Engineer: The target is a Bacillus FtsK gamma domain-containing protein: MKKSLTYEEVRDWVMSNPFGDRTMSPIAIKYRYMISYMDAAKFLERLEQDGIVSQWDEVVGSPRTILKTSQSSGNV

The starting antibody Fv, numbered sequentially along each chain, is: VH: QVQLQQPGAELVKPGASVKVSCKASGYTFTDLTVYWVKQRPGQGLEWIGRISADTGRTNYNQKFKGKATLTVDKSSSTAYMQLSSLTSEDSAVYYCAIRDLRPLSSSSYWGQGTSVTVSS VL: DIVMTQSQKFMSTSVGDRVSVTCKASQNIGNDVAWYQQKPGQSPKALIYSASTRASGVPDRFTGSGSGTDFTLTISNVQSEDLAEYFCQQKLRYPSTFGAGTKLELK

Predicted complex (target, then binder):
Amino acid sequence: MKKSLTYEEVRDWVMSNPFGDRTMSPIAIKYRYMISYMDAAKFLERLEQDGIVSQWDEVVGSPRTILKTSQSSGNV
Amino acid sequence: QVQLQQPGAELVKPGASVKVSCKASGYTFTDLTVYWVKQRPGQGLEWIGRISADTGRTNYNQKFKGKATLTVDKSSSTAYMQLSSLTSEDSAVYYCAIRDLRPLSSSSYWGQGTSVTVSS
Amino acid sequence: DIVMTQSQKFMSTSVGDRVSVTCKASQNIGNDVAWYQQKPGQSPKALIYSASTRASGVPDRFTGSGSGTDFTLTISNVQSEDLAEYFCQQKLRYPSTFGAGTKLELK
């Protein structure tokens, strides 16, 4: 039985800074978890609300800046 | 297309409350984030907060906690901002703005603003 | 909170000129800056996102540049309809903050 993707799973992955450059896009989340673009965009909205990523610049697909990481003292 | 309807003006007395509406049409309301911005003459723009239309989840500028309360009514596709304990410092134009998350639509629109005047 | 400073409150220019509006952030904000135009009696209109990406429908004469702390909106070949107030906004973190504005006057 397929387990539902949780916000906490996505959050933990994003906070790991997986590409090393403190960026995260809806496309990256979409392909990481095989979900719709809209679901990925909504995950990014919640990450923004939690202060983990920067605000969306209102360009479809554009990356956000990761503000908090799980292993770094250099939160933005 | 997307339309944001705000009342043009509200005249209120000090100490009272006012509830400013922002009715969205032309889009799926639950895909929207609604922002509120204050503009006083000569003071520029101040971000008040935001609300997710699908969950009702909010973020506030700390300056406006206790002053502004953001809500949504999904059945009427309307966002509300209530300002409480009004003083002359609250006299301003208040804008709602939306952000539409859908990949093929316009990303952002602003309402025309509501002029709130607090006078005795 | 991140302070966005627009040091010039007013700027005068002539049709056909090039003008640059500046904005300085109190800390490094990368490219997380937007620019808005507000004409008298109107709501703000987005011009530039991510420091340099024009919003849909914005003429080529509007360009944004800069990163980190120093940002510039440049208007080439100024037109009479560019009479407006221009604001920068940081979009890095909440609360989002705006510069105090720069009024462009044609003279």
């Amino acid at each position: 039985m397929k387990k539902s993707l949780t916000y906490e799973e996505v959050r933990d992955w994003v906070m790991s800074n997986p590409f090393g450059d403190r960026t995260m896009s809806p496309i990256a989340i979409k392909y990481r978890y095989m979900i719709s673009y809209m679901d990925a965009a909504k995950f990014l909205e919640r990450l923004e609300q939690d202060g983990i990523v920067s605000q969306w610049d209102e360009v479809v697909g554009s990356p956000r800046t990761i503000l908090k990481t799980s292993q770094s003292s250099g939160n933005v | 297309q997307v339309q944001l309807q705000q009342p043009g003006a509200e005249l209120v007395k000090p100490g009272a409350s006012v509830k400013v509406s922002c009715k969205a049409s032309g889009y799926t309301f639950t895909d929207l984030t609604v922002y509120w911005v204050k503009q006083r003459p000569g003071q520029g723009l101040e971000w008040i907060g935001r609300i997710s239309a699908d969950t009702g989840r909010t973020n506030y500028n700390q300056k406006f906690k206790g002053k502004a309360t953001l809500t949504v009514d999904k059945s009427s596709s309307t966002a509300y901002m209530q300002l409480s304990s009004l003083t002359s410092e609250d006299s301003a134009v208040y804008y709602c703005a939306i952000r539409d998350l859908r990949p093929l639509s316009s990303s952002s629109y602003w309402g025309q603003g509501t002029s709130v005047t607090v006078s005795s | 909170d991140i302070v966005m400073t627009q040091s010039q409150k007013f700027m005068s220019t002539s049709v056909g000129d090039r003008v640059s509006v500046t904005c300085k952030a109190s800390q490094n904000i990368g490219n997380d800056v937007a620019w808005y135009q507000q004409k008298p009696g109107q709501s703000p209109k987005a011009l530039i996102y991510s420091a340099s990406t024009r919003a849909s429908g914005v003429p080529d004469r509007f360009t944004g540049s800069g990163s980190g702390t120093d940002f510039t909106l440049t208007i080439s070949n100024v037109q009479s309809e560019d009479l407006a107030e221009y604001f920068c906004q940081q979009k890095l973190r909440y609360p989002s903050t705006f510069g105090a504005g720069t009024k462009l006057e044609l003279k």

Analyst: All structures and outcomes here are computed predictions, plausible but unconfirmed by experiment.

Engineer: The first trial mutates VL Leu92 to Phe and VL Ser96 to Thr. The leucine rests on target Thr65 and Leu67; the serine grazes target Gln55. Is predicted binding up, down or flat?

Analyst: Up. Phe92 trades target Thr65 for Val76, perhaps through its longer reach, while Thr96 still grazes Gln55. Both enter the reference, the best design so far, on which each trial builds.

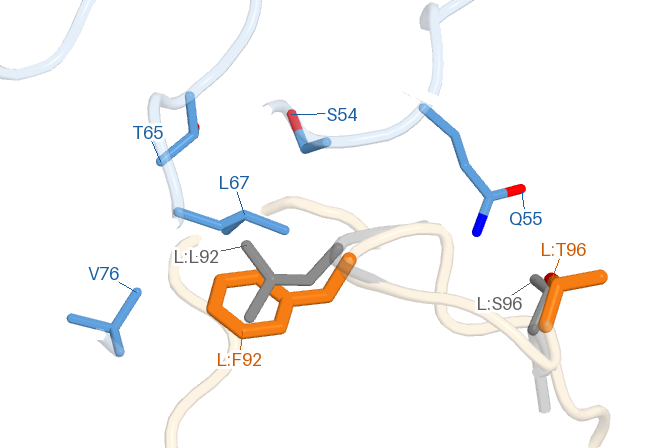
VL Leu92 to Phe and Ser96 to Thr near target Gln55, Leu67 and Val76, with old side chains gray, new ones orange and target residues blue. Each close-up shows one of several predicted models, with close polar atoms joined by dashes; the text counts only contacts that most of the models share.

Engineer: VH Pro103 touches target Tyr37, VL Arg93 hydrogen-bonds to target Val76's backbone, and VL Thr96 grazes target Gln55. Verdict on Pro103 to Ser, Arg93 to Ser and Thr96 to Pro?

Analyst: Strongly detrimental, as modelled. No reliable pose emerges; removing one proline and adding another may reshape both loops.

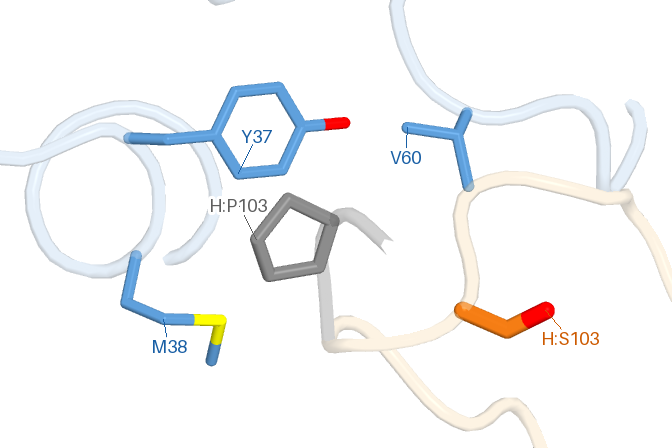
VH Pro103 to Ser, overlaid on the reference pose near target Tyr37.

Engineer: Do VH Thr33 to His, VH Arg50 to Tyr and VL Thr96 to His make binding less effective? The originals meet target Glu45, Gln49 and, faintly, Gln55.

Analyst: Yes, predicted binding is far weaker. The rings may crowd the interface, but the pose is too uncertain to tell.

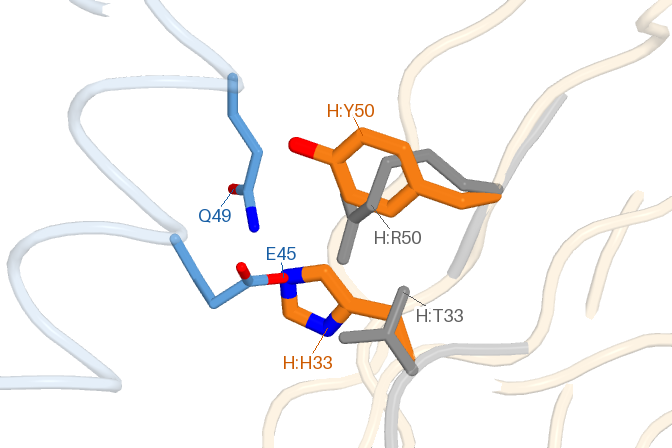
VH Arg50 to Tyr and Thr33 to His, overlaid on the reference pose near target Glu45 and Gln49.

Engineer: VH Ser107 grazes target Glu58, VL Asp32 brushes target Ser54 and Thr65, and VL Phe92 covers target Leu67 and Val76. Do Ser107 to Thr, Asp32 to His and Phe92 to Leu improve affinity?

Analyst: Yes, far better predicted affinity, and all three carry forward. His32 lies against target Ser54 and hydrogen-bonds to Asp57 and Thr65. Leu92 regains target Thr65, Thr107 makes no lasting contact, and VH Arg99 gains a salt bridge to target Glu58. Replacing an acid near Asp57 with a hydrogen-bonding ring plausibly helps, though that mutation isn't isolated.

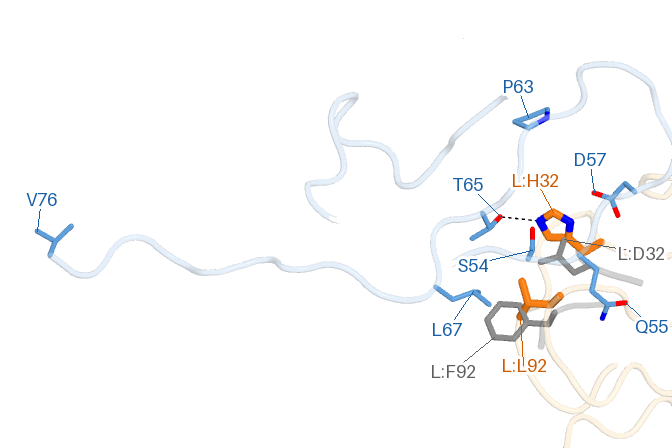
VL Phe92 to Leu and Asp32 to His near target Asp57, Thr65 and Leu67.

Engineer: VH Thr30 grazes target Lys42, VH Arg50 touches target Gln49, and VL Leu92 meets target Thr65 and Leu67. True or false: Thr30 to Tyr, Arg50 to His and Leu92 to Ile weaken binding.

Analyst: True; it is predicted to bind much less well. Tyr30 stays peripheral and Ile92 loses Thr65. His50 hydrogen-bonds to Gln49, but VH Asn59 loses its bond there and VH Arg99 its Glu58 bridge, possibly outweighing that gain.

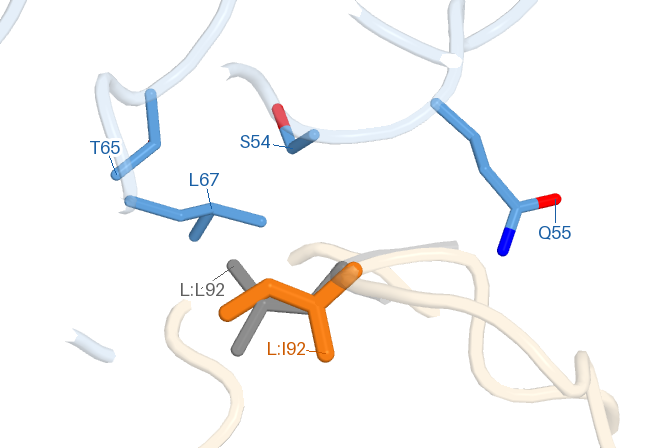
VL Leu92 to Ile near target Thr65 and Leu67.

Engineer: VH Arg57 to Asn and VH Arg99 to Thr replace residues salt-bridged to target Asp50 and Glu58. Up, down or flat?

Analyst: Sharply down, in the prediction. Asn57 only brushes target Gln49, while Thr99 touches target Trp56 and hydrogen-bonds to Glu58. Short neutral side chains probably suit this acidic surface less than arginines do.

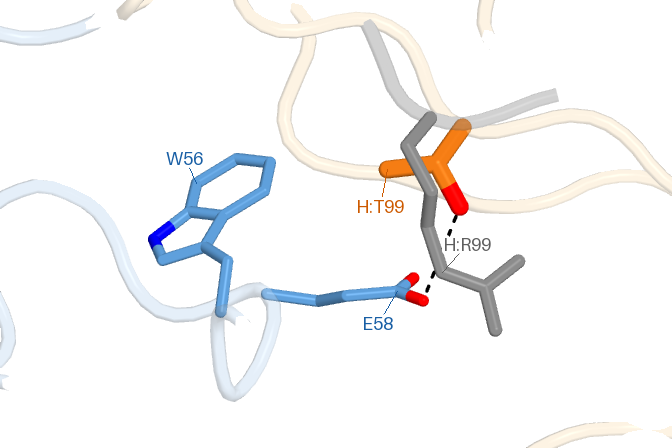
VH Arg99 to Thr near target Trp56 and Glu58.

Engineer: VH Ser52 hydrogen-bonds to target Gln49, VL Tyr94 to target Glu48, and VH Thr107 has no stable partner. Verdict on Ser52 to Leu, Tyr94 to Ser and Thr107 to Ser?

Analyst: Predicted to be very detrimental. Leu52 lies against target Glu45, Arg46 and Gln49, Ser107 grazes target Glu58, and Ser94 loses contact. The new packing apparently cannot replace the hydrogen bonds and aromatic ring.

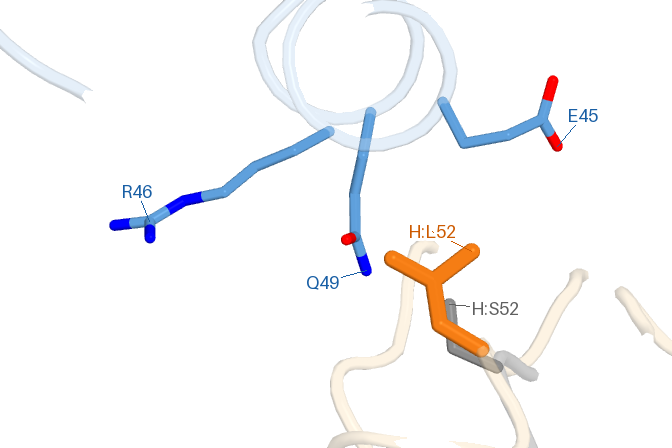
VH Ser52 to Leu near target Glu45, Arg46 and Gln49.

Engineer: Do VH Asn59 to Asp and VH Leu104 to Phe make binding less effective? The asparagine hydrogen-bonds to target Gln49's backbone; the leucine has no regular contact.

Analyst: Yes, far less effective, as computed. Asp59 loses that bond, plausibly because a carboxylate cannot donate one. Phe104 finds no partner, and VL His32 releases target Asp57.

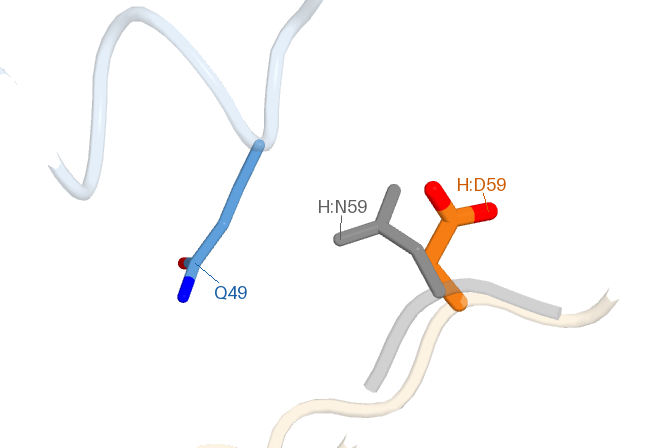
VH Asn59 to Asp near target Gln49.

Engineer: Does that VH Asn59 to Asp mutation beat the reference's affinity when paired with VL Thr96 to Leu, which grazes target Gln55 as threonine?

Analyst: No, expected affinity is far poorer. There is no dependable pose to interpret, though Asp59 is again a suspect.

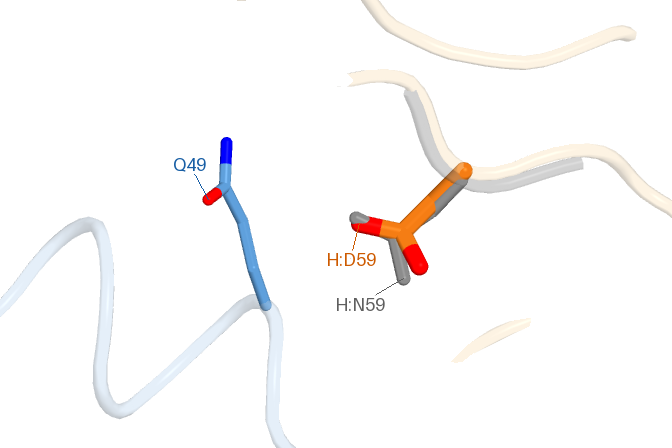
VH Asn59 to Asp beside target Gln49.

Engineer: True or false: VH Asn59 to Thr and VL Leu92 to Gln weaken binding. The former site holds target Gln49, the latter target Thr65 and Leu67.

Analyst: True; modelled binding falls steeply. Thr59 merely brushes Gln49, and Gln92 keeps only Leu67. A polar amide may suit that greasy patch poorly.

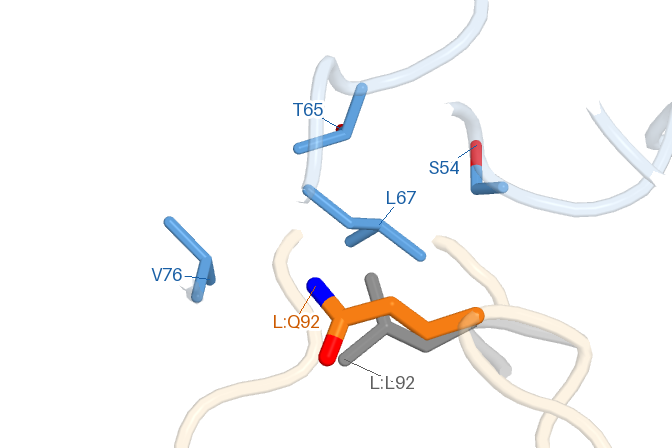
VL Leu92 to Gln near target Thr65 and Leu67.

Engineer: VH Arg99 salt-bridges to target Glu58, which VH Ser106 grazes. With Arg99 to Pro and Ser106 to Tyr, is binding up, down or flat?

Analyst: Far down, as predicted. Pro99 touches target Trp56 and Glu58, and Tyr106 reaches target Val59. The likely costs are the lost charge pairing and lost packing by neighbouring VH Leu101 and Pro103.

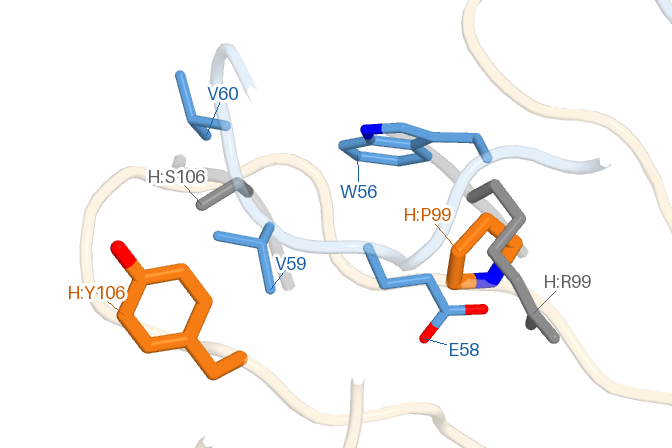
VH Arg99 to Pro and Ser106 to Tyr near target Trp56, Glu58 and Val59.

Engineer: Verdict on VH Asp100 to Pro with VL Leu92 to Phe? The aspartate skims target Trp56; the leucine meets target Thr65 and Leu67.

Analyst: Beneficial in the prediction, so this becomes the reference. Phe92 keeps both contacts and adds target Val76, Pro100 still skims Trp56, and VL His32 gains a hydrogen bond to target Ser54. Broader packing, a stiffer loop or less negative charge may offset lost bonds to target Lys42 and Glu45.

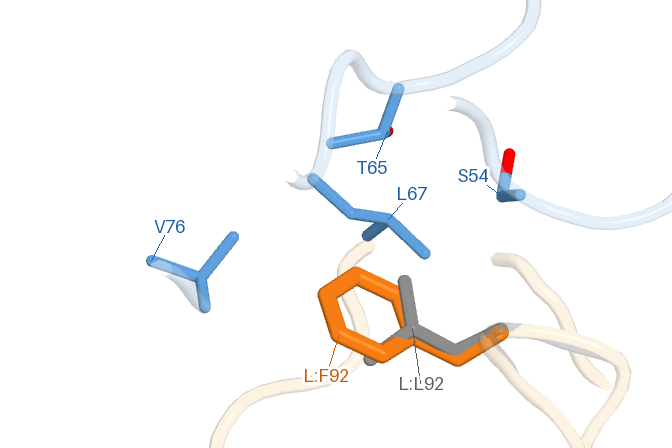
VL Leu92 to Phe near target Thr65, Leu67 and Val76.

Engineer: VH Pro103 now rests on target Trp56 and Val60, and VL His32 bonds to target Ser54, Asp57 and Thr65. Do Pro103 to Ala and His32 to Glu make binding less effective?

Analyst: Yes, much less, as modelled. Ala103 loses Val60. Glu32 keeps Ser54 and Thr65 but loses Asp57, which probably repels it.

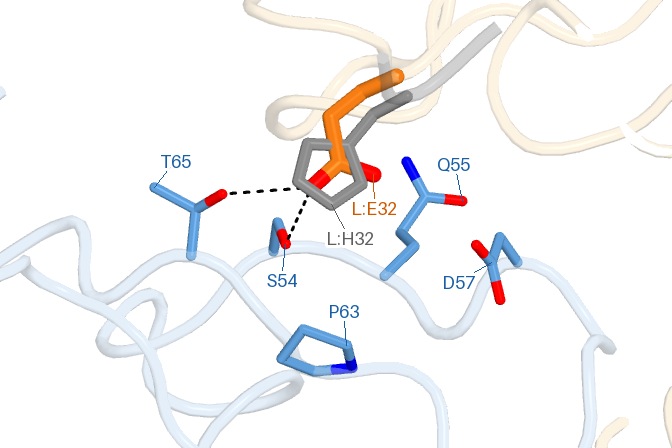
VL His32 to Glu near target Ser54, Asp57 and Thr65.

Engineer: Do VH Asn59 to Thr and VL Tyr49 to Leu improve affinity? The asparagine holds target Gln49; the framework tyrosine lies against target Asp57 and Glu58.

Analyst: No, predicted affinity is about equal, and the reference stays. Thr59 loses the backbone bond, Leu49 shifts to target Glu58 and Val59, and VH Thr33 regains target Glu45. Asn59's bond thus seems dispensable here, so aspartate's charge may have mattered earlier.

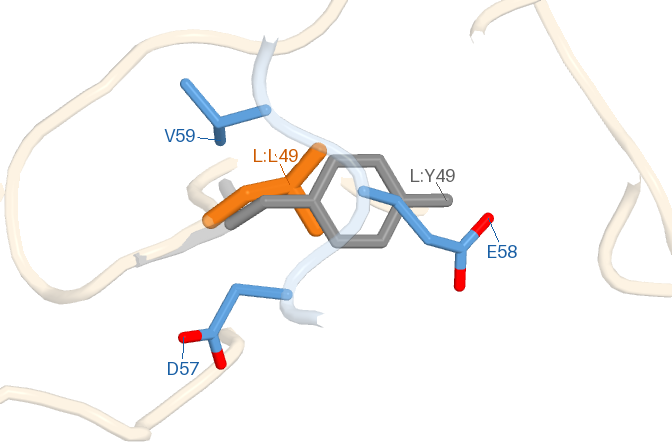
VL Tyr49 to Leu near target Asp57, Glu58 and Val59.

Engineer: VH Pro103 meets target Trp56 and Val60; VL Phe92 spans target Thr65, Leu67 and Val76. True or false: Pro103 to Ser and Phe92 to Gln weaken binding.

Analyst: True; it is expected to bind less well. Ser103 hardly reaches its partners and Gln92 retains only Leu67, suggesting a loss of nonpolar packing.

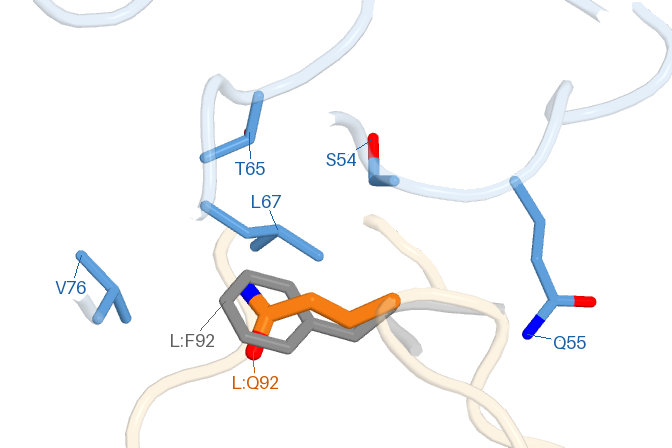
VL Phe92 to Gln near target Thr65, Leu67 and Val76.

Engineer: VH Arg50 to Thr and VH Arg102 to Trp replace residues touching target Gln49 and Met38. Up, down or flat?

Analyst: Down, as computed. Thr50 hydrogen-bonds to Gln49 and Trp102 adds target Tyr37, but VH Ser52, VL His32 and VL Arg93 lose hydrogen bonds. Shedding positive charge may also hurt.

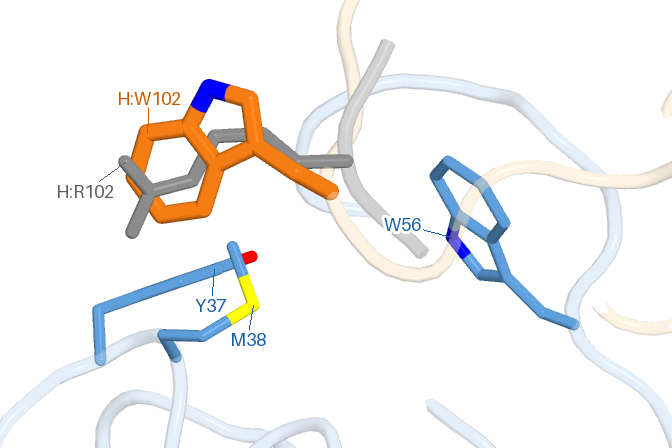
VH Arg102 to Trp near target Tyr37 and Met38.

Engineer: Verdict on VH Arg57 to Asn with VL His32 to Arg? The arginine holds target Gln49 and Asp50; the histidine holds target Ser54, Asp57 and Thr65.

Analyst: Highly detrimental, by prediction. Arg32 salt-bridges to Asp57 but loses Thr65, while Asn57 gives up Asp50 and only brushes Gln49. The new bridge apparently cannot cover those losses.

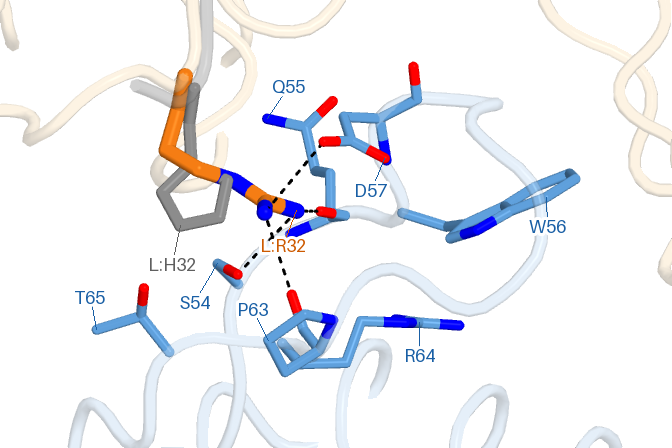
VL His32 to Arg near target Ser54, Asp57 and Pro63.

Engineer: Do VH Arg102 to Gln and VL His32 to Val make binding less effective? The arginine touches target Met38; the histidine has those same partners.

Analyst: Yes, predicted binding is far weaker. Gln102 finds target Pro26, Trp56, Ser62 and Arg64, but Val32 only grazes target Gln55. Losing histidine's hydrogen bonds is the likely cost.

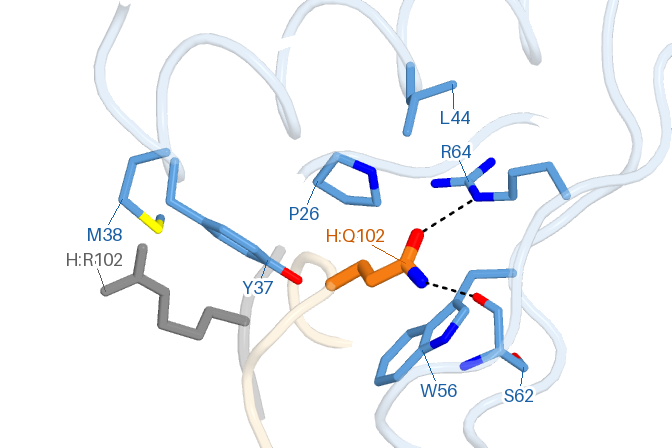
VH Arg102 to Gln near target Pro26, Trp56, Ser62 and Arg64.

Engineer: Which design is best overall?

Analyst: The one carrying VH Asp100 to Pro and Ser107 to Thr, with VL Asp32 to His, Leu92 to Phe and Ser96 to Thr. It has a confidently modelled interface and far better predicted binding than the start: VH: QVQLQQPGAELVKPGASVKVSCKASGYTFTDLTVYWVKQRPGQGLEWIGRISADTGRTNYNQKFKGKATLTVDKSSSTAYMQLSSLTSEDSAVYYCAIRPLRPLSSTSYWGQGTSVTVSS VL: DIVMTQSQKFMSTSVGDRVSVTCKASQNIGNHVAWYQQKPGQSPKALIYSASTRASGVPDRFTGSGSGTDFTLTISNVQSEDLAEYFCQQKFRYPTTFGAGTKLELK

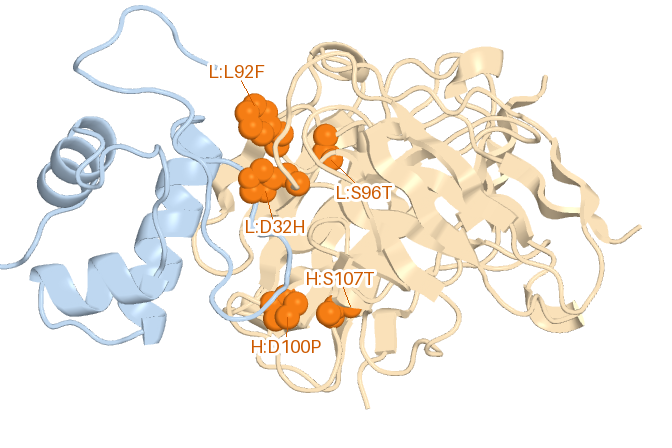
The final complex, with the target pale blue, the binder pale orange and mutated side chains as orange spheres.

Engineer: What does this target want from a binder?

Analyst: The predictions favor positive charge facing its acids: VH Arg57 at target Asp50, VH Arg99 at target Glu45 and Glu48, and VL Lys91 at target Glu58. They favor hydrogen-bonding rings, with VL His32 among target Ser54, Asp57 and Thr65, and VL Tyr94 at target Glu48. Nonpolar packing suits VL Phe92, or leucine there, against target Leu67, and VH Pro103 against target Trp56 and Val60.

They disfavor acids at VL 32 or VH 59, glutamine at VL 92, and shortening those arginines. Since the mutations come in groups, each preference remains an inference.